Side-chain replacements in a nanobody against a Dabb family protein

The site on this target, a Dabb family protein from Chitinophagaceae, poses a problem of mixed chemistry. Aromatic and aliphatic side chains on a helical stretch lie near a strand in which valines are interspersed with acidic and polar residues. A binder, here a nanobody of 124 residues, has to cover nonpolar surface while leaving polar groups with either a partner or access to water. All structures and binding effects described here are computed predictions and may be mistaken.

Target sequence: MKKTAYIFSLFASIVFANNLSAQTGSPLHLLRHIVIITFKTDSSGDSIKALDDTYTALSKSSLVKDFELGVNVSARDTALVKHVYVTTFASKDDMKGYSKNPEYARLFKLSLPIADDVTVVDYWVNK

Starting nanobody sequence: QVQLVESGGGLVQAGGSLKVSCAASGRNIKLIFMAWFRQAPGKEREFVSGILIDGYAEYADSVKGRFTISRDNTKNTVSLQMDSLKPEDTAVYYCAALPRLTRNVYSAKEYPYWGQGTQVTVSS

Here is the predicted structure of the unmutated complex.
């Protein structure tokens, strides 16, 4: 499900740049899509790695402007394995197209036996 | 406590379209996966479609290409657009939700939250 909650307010803040910037293909607003997965305590490292590798492969999509994978090192949660997947898009349409990649079905299937919790955060990055 | 309320059912001729919607309410609700199940007379409740909190959608083979699921996380709603309806789509459609993923999201017994159901009838 795609959300457009911030679209209209962010467009106004970008338009002050000159018109040549708009023609270069560089995005004026970026959409950060953050997925945080807390893994079940009995999940194998191999299963978690397979999920991470699938996210990394998906990040090679032409629709993805940037990708970062993080492993939680917070002292509070050291008993819980938690990974953060930050994927950056130029638009909500690009994020929608990314989620329709057939490899995303593999990502979903890999997550079912090992994911305990999933948190999603989407926000616009102003420049 | 989570409450799910369906709407939008009804009677439609074969080949027609119908949209069913489900609104979730409750304090501090987080529904990682929301799904539609259906139950025809004399049959078991079966998975129709589901959608993950990130927007990824799954479909039963029998409805692929004809049904489209969507969700709005700000309104806590999920909708099922049903096109090219057939008499065999006639059933009570139930909204269901998972606060966390399970190994088998396709099995009705995995779901703790259910709506009351909405009738969809497709006449030939």

Residues are numbered sequentially along each chain, without an antibody numbering scheme. Every replacement is in the binder, and each trial is built on and compared with the running best, initially the starting nanobody.

Trial 1 makes the CDR1 replacement F33Q, which is predicted to be strongly affinity-reducing. Binder F33 rests against F108 on the target helix, whereas the glutamine variant cannot be placed reliably on the target. A polar amide is probably a poor substitute for a ring beside this aromatic side chain. The starting design is retained.

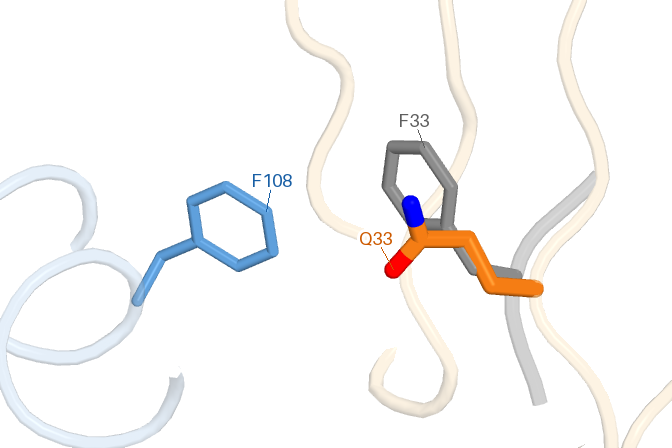
F33Q, overlaid on the earlier pose beside target F108, with the old side chain gray, the new one orange and the target blue. Only one of the repeated predictions is pictured each time, with dashes for its possible hydrogen bonds; the text follows the consensus of the predictions, so the two can differ.

Trial 2 introduces L101I in CDR3, and modeling suggests that it greatly loosens binding relative to the running best. Binder L101 lies against target L112, but with isoleucine no dependable complex emerges. Since the two side chains are isomers, the likely difficulty is shape: branching next to the backbone may disturb the loop or its fit. Leucine stays.

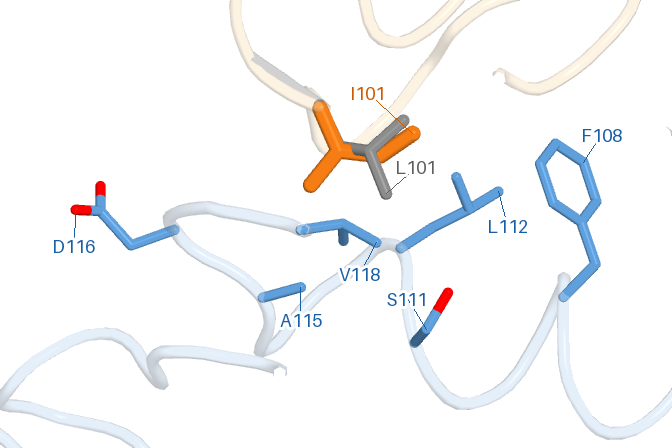
L101I with target residues including F108, S111 and L112.

In trial 3, the CDR3 replacement R103K raises predicted binding. Binder R103 contacts target P113 but sits close to the like charge of target K40. Lysine keeps the proline contact, and in a shifted pose that close approach of charges disappears. Lysine is also positive, so any relief of repulsion presumably comes from where the charge sits. R103K is carried forward.

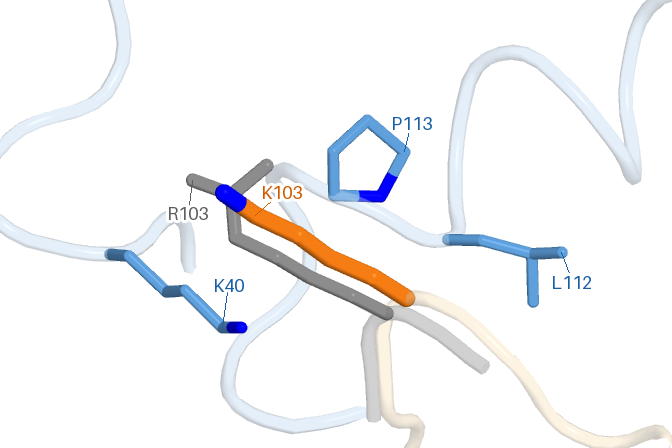
R103K with target K40, L112 and P113.

Trial 4 pairs F33M with L101I, which makes for a much worse predicted binder. The original residues meet target F108 and L112, respectively, and the variant has no trustworthy placement. L101I was already damaging alone, so this trial cannot show whether methionine could stand in for the ring. Neither replacement is kept.

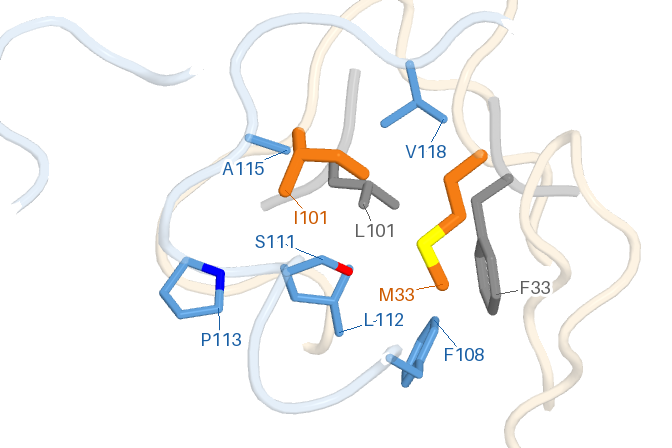
F33M and L101I with target residues including F108, L112 and P113.

For the D54Y variant of trial 5, computed affinity falls sharply. Binder D54, in CDR2, forms a hydrogen bond with target Y104, while the tyrosine variant yields no reliable pose. Trading a small hydrogen-bond acceptor for a bulky ring may demand room that the loop, with its present neighbors, does not provide. The running best is unchanged.

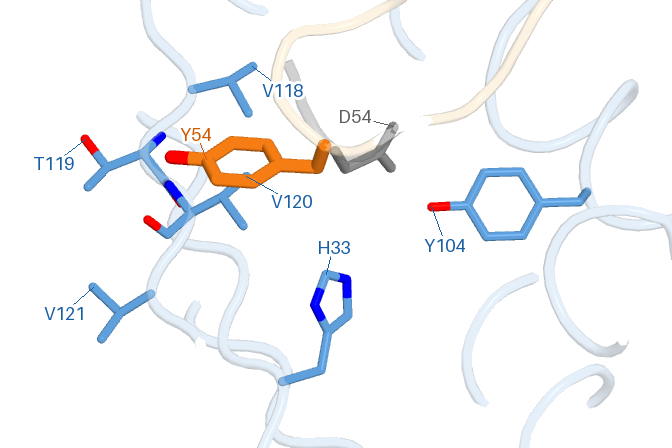
D54Y, overlaid on the earlier pose, with target residues including H33, Y104 and V120.

In trial 6, the E58V variant is expected to bind far less tightly than the running best. Both glutamate and valine at this CDR2 position lie against target F108, so the contacts do not explain the loss. A more hydrophobic side chain is not automatically a better partner for an aromatic ring. Glutamate is retained.

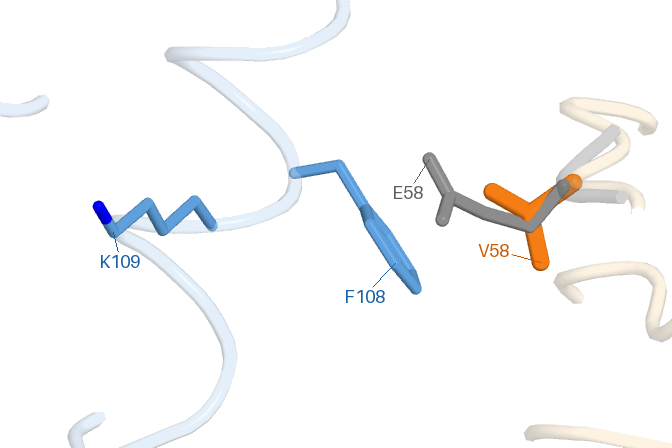
E58V with target F108 and K109.

Trial 7 combines Y56W in CDR2 with L101V in CDR3, a pair predicted to be strongly affinity-reducing. Binder Y56 spans target Y104, A105 and F108, and binder L101 meets target L112. The variant's position on the target is uncertain. Tryptophan could crowd the helix and valine could fall short of its partner, but their effects cannot be separated. Both are dropped.

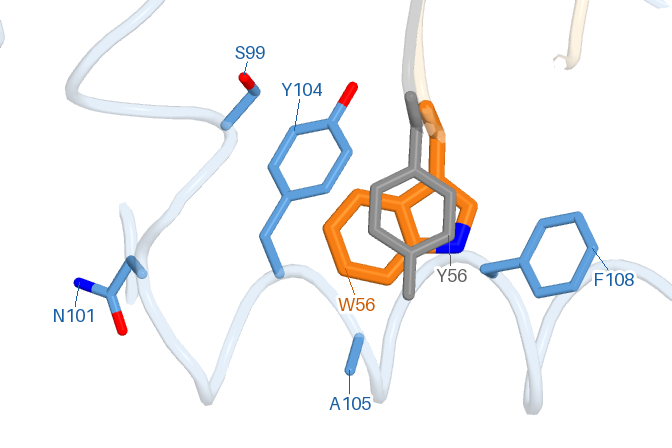
Y56W with target residues including Y104, A105 and F108.

Trial 8 makes I32L in CDR1, and the modeled complex suggests that it tightens binding. Isoleucine touches both D117 and V118 on the target strand, whereas leucine touches only V118. Moving the branch outward may preserve a useful nonpolar contact while freeing the aspartate from a hydrophobic neighbor. I32L joins R103K in the running best.

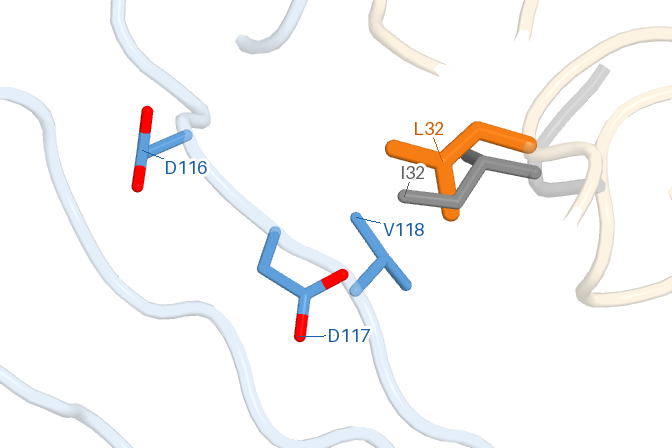
I32L with target D116, D117 and V118.

Trial 9 applies D54Y to this updated design, and here it lowers predicted binding by a wide margin. The aspartate that bonds to target Y104 is again removed without a credible new arrangement appearing. The change in CDR1 evidently does not help CDR2 accommodate the ring, and the variant is set aside.

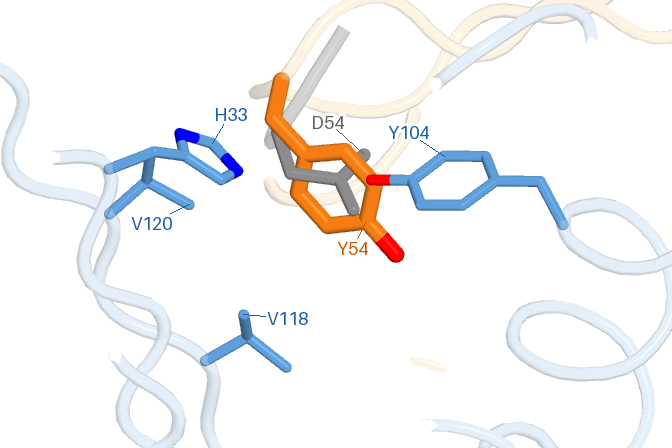
D54Y with target H33, Y104, V118 and V120.

Trial 10 couples D54Y with R100K in CDR3, making for a far worse binder in the prediction. In the running best, binder D54 bonds to target Y104 and binder R100 forms a salt bridge with target D116. Lysine conserves the charge, but the pose is too uncertain to show whether the bridge survives. Because D54Y alone gives a large loss, the effect of R100K remains unknown. Neither is adopted.

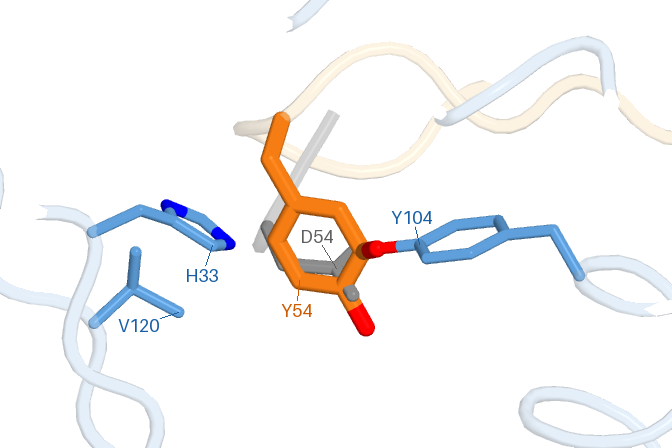
D54Y with target H33, Y104 and V120.

For the variant of trial 11, carrying L52I and D54Y in CDR2, predicted affinity rises. Binder I52 keeps the contact that leucine made with target F108. In place of the aspartate's hydrogen bond, binder Y54 nestles against target V35, Y104 and L107, with a backbone hydrogen bond to Y104 and another hydrogen bond to target S111. Elsewhere, binder I53 gains contact with target V120, and binder V105 leaves target F108.

This variant differs from that of trial 9 only by L52I, which suggests that isoleucine lets the loop seat a tyrosine where both its ring and its polar groups find partners. L52I is not tested alone, so the gain over the running best belongs to the pair. Both are carried forward.

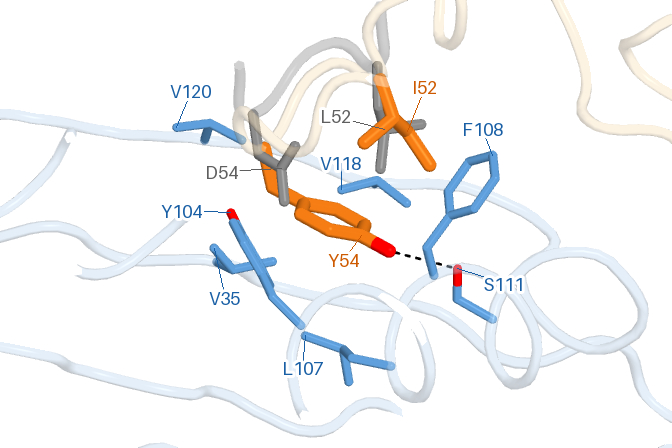
L52I and D54Y with target residues including V35, Y104, L107, F108 and S111.

In trial 12, the I53P variant is predicted to bind much less tightly than the running best. Binder I53, between the two newly replaced residues, covers V118 and V120 on the target strand. With proline, no well-defined complex is obtained. Proline reaches less far and restricts the backbone, either of which could unseat this part of CDR2. Isoleucine stays.

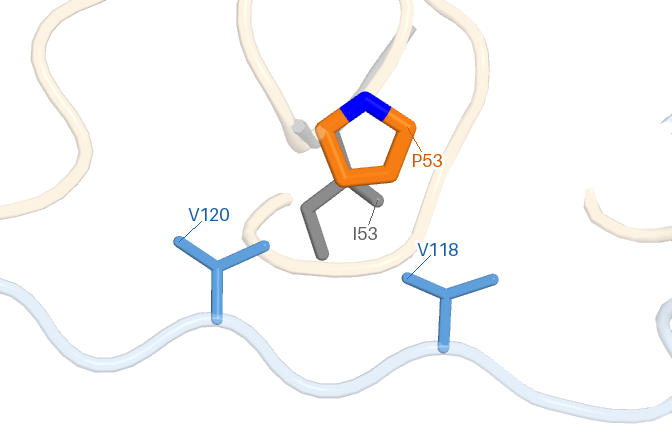
I53P, overlaid on the earlier pose, with target V118 and V120.

Trial 13 makes K103S and Y106F in CDR3, together computed to be strongly affinity-reducing. Binder K103 rests on target P113, whereas serine only grazes target L112. At binder position 106, either ring merely brushes target F108. Loss of the long side chain against the proline is a plausible cause, although a role for the missing tyrosine hydroxyl cannot be excluded. The pair is discarded.

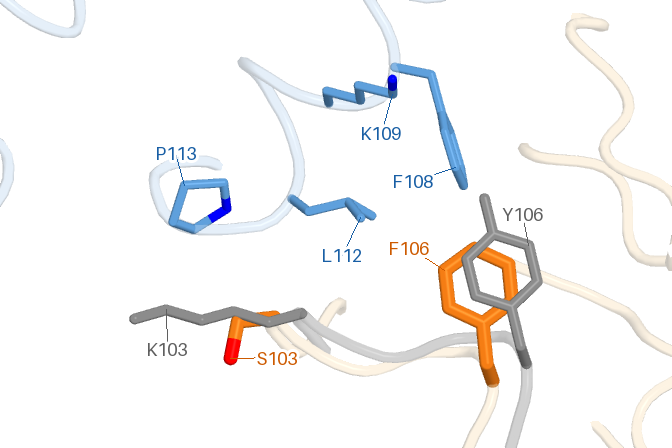
K103S and Y106F with target F108, K109, L112 and P113.

Trial 14 combines K30R in CDR1 with Y56P in CDR2, and the modeled complex suggests that they loosen binding. Arginine reproduces the lysine's salt bridge with target D117 and its hydrogen bonds to target T119 and the backbone of target V118. Proline still meets target Y104 and F108 but exchanges A105 for L107. Meanwhile, binder Y54 stops lying against target Y104 and picks up target I37 and V118. This rearrangement points toward the proline, though neither replacement is isolated. Neither is kept.

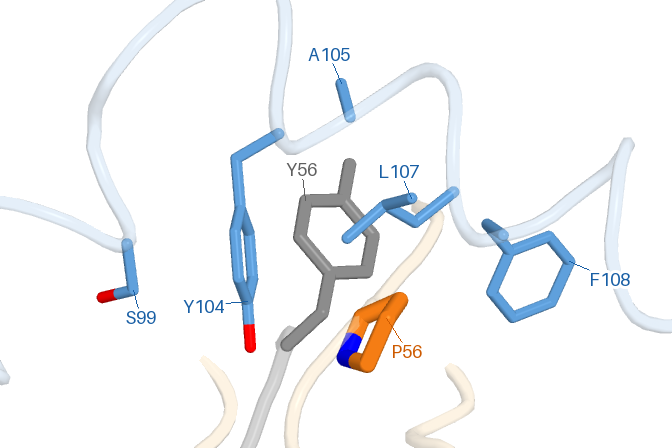
Y56P with target residues including Y104, A105, L107 and F108.

In trial 15, L101Y lowers predicted binding severely. Binder L101 sits against target L112, and the tyrosine variant finds no convincing placement. Together with the isoleucine result, this suggests a closely fitted position that suits neither a larger ring nor a shifted branch. Leucine is retained.

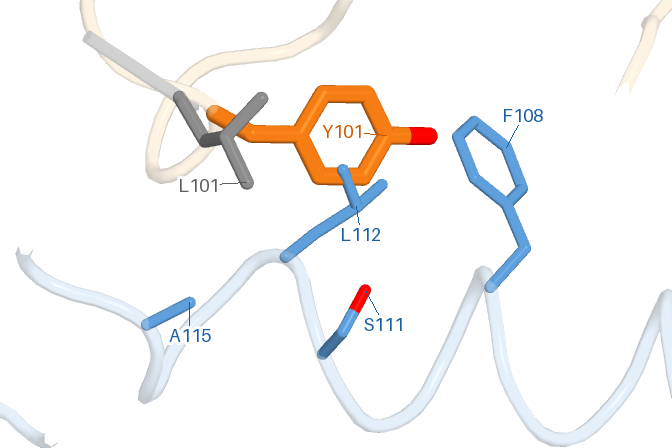
L101Y, overlaid on the earlier pose, with target F108, S111, L112 and A115.

The best design overall is that of trial 11, which carries I32L, L52I, D54Y and R103K. It is predicted to bind far better than the starting nanobody, and its interface is modeled with confidence.

Final nanobody sequence: QVQLVESGGGLVQAGGSLKVSCAASGRNIKLLFMAWFRQAPGKEREFVSGIIIYGYAEYADSVKGRFTISRDNTKNTVSLQMDSLKPEDTAVYYCAALPRLTKNVYSAKEYPYWGQGTQVTVSS

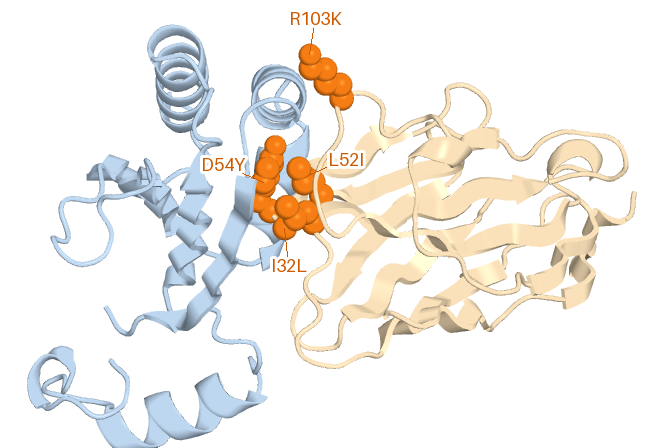
The whole final complex, with the target pale blue, the binder pale orange and the side chains that differ from the start as orange spheres.

Along the target's helical stretch, the predictions favor closely fitted, largely nonpolar contacts. Binder F33, I52, Y56 and E58 surround target F108, while binder L101 and V105 cover target L112. Tyrosine at binder position 54 adds ring contacts and hydrogen bonds around target Y104 and S111, but is favored only alongside isoleucine at 52. Along the strand, the favored binder has leucine at 32 and isoleucine at 53 against the target valines, and a positive side chain at 30 that pairs with target D117 and donates hydrogen bonds. At binder position 103, lysine is preferred, reaching target P113 without closely approaching target K40.

The predictions disfavor glutamine at binder position 33, proline at 53, valine at 58, and isoleucine or tyrosine at 101. Serine at 103 and tryptophan or proline at 56 are also suspect, though seen only in combinations. Overall, they favor side chains matched in shape to the target and to their own loop neighbors over hydrophobicity or bulk alone.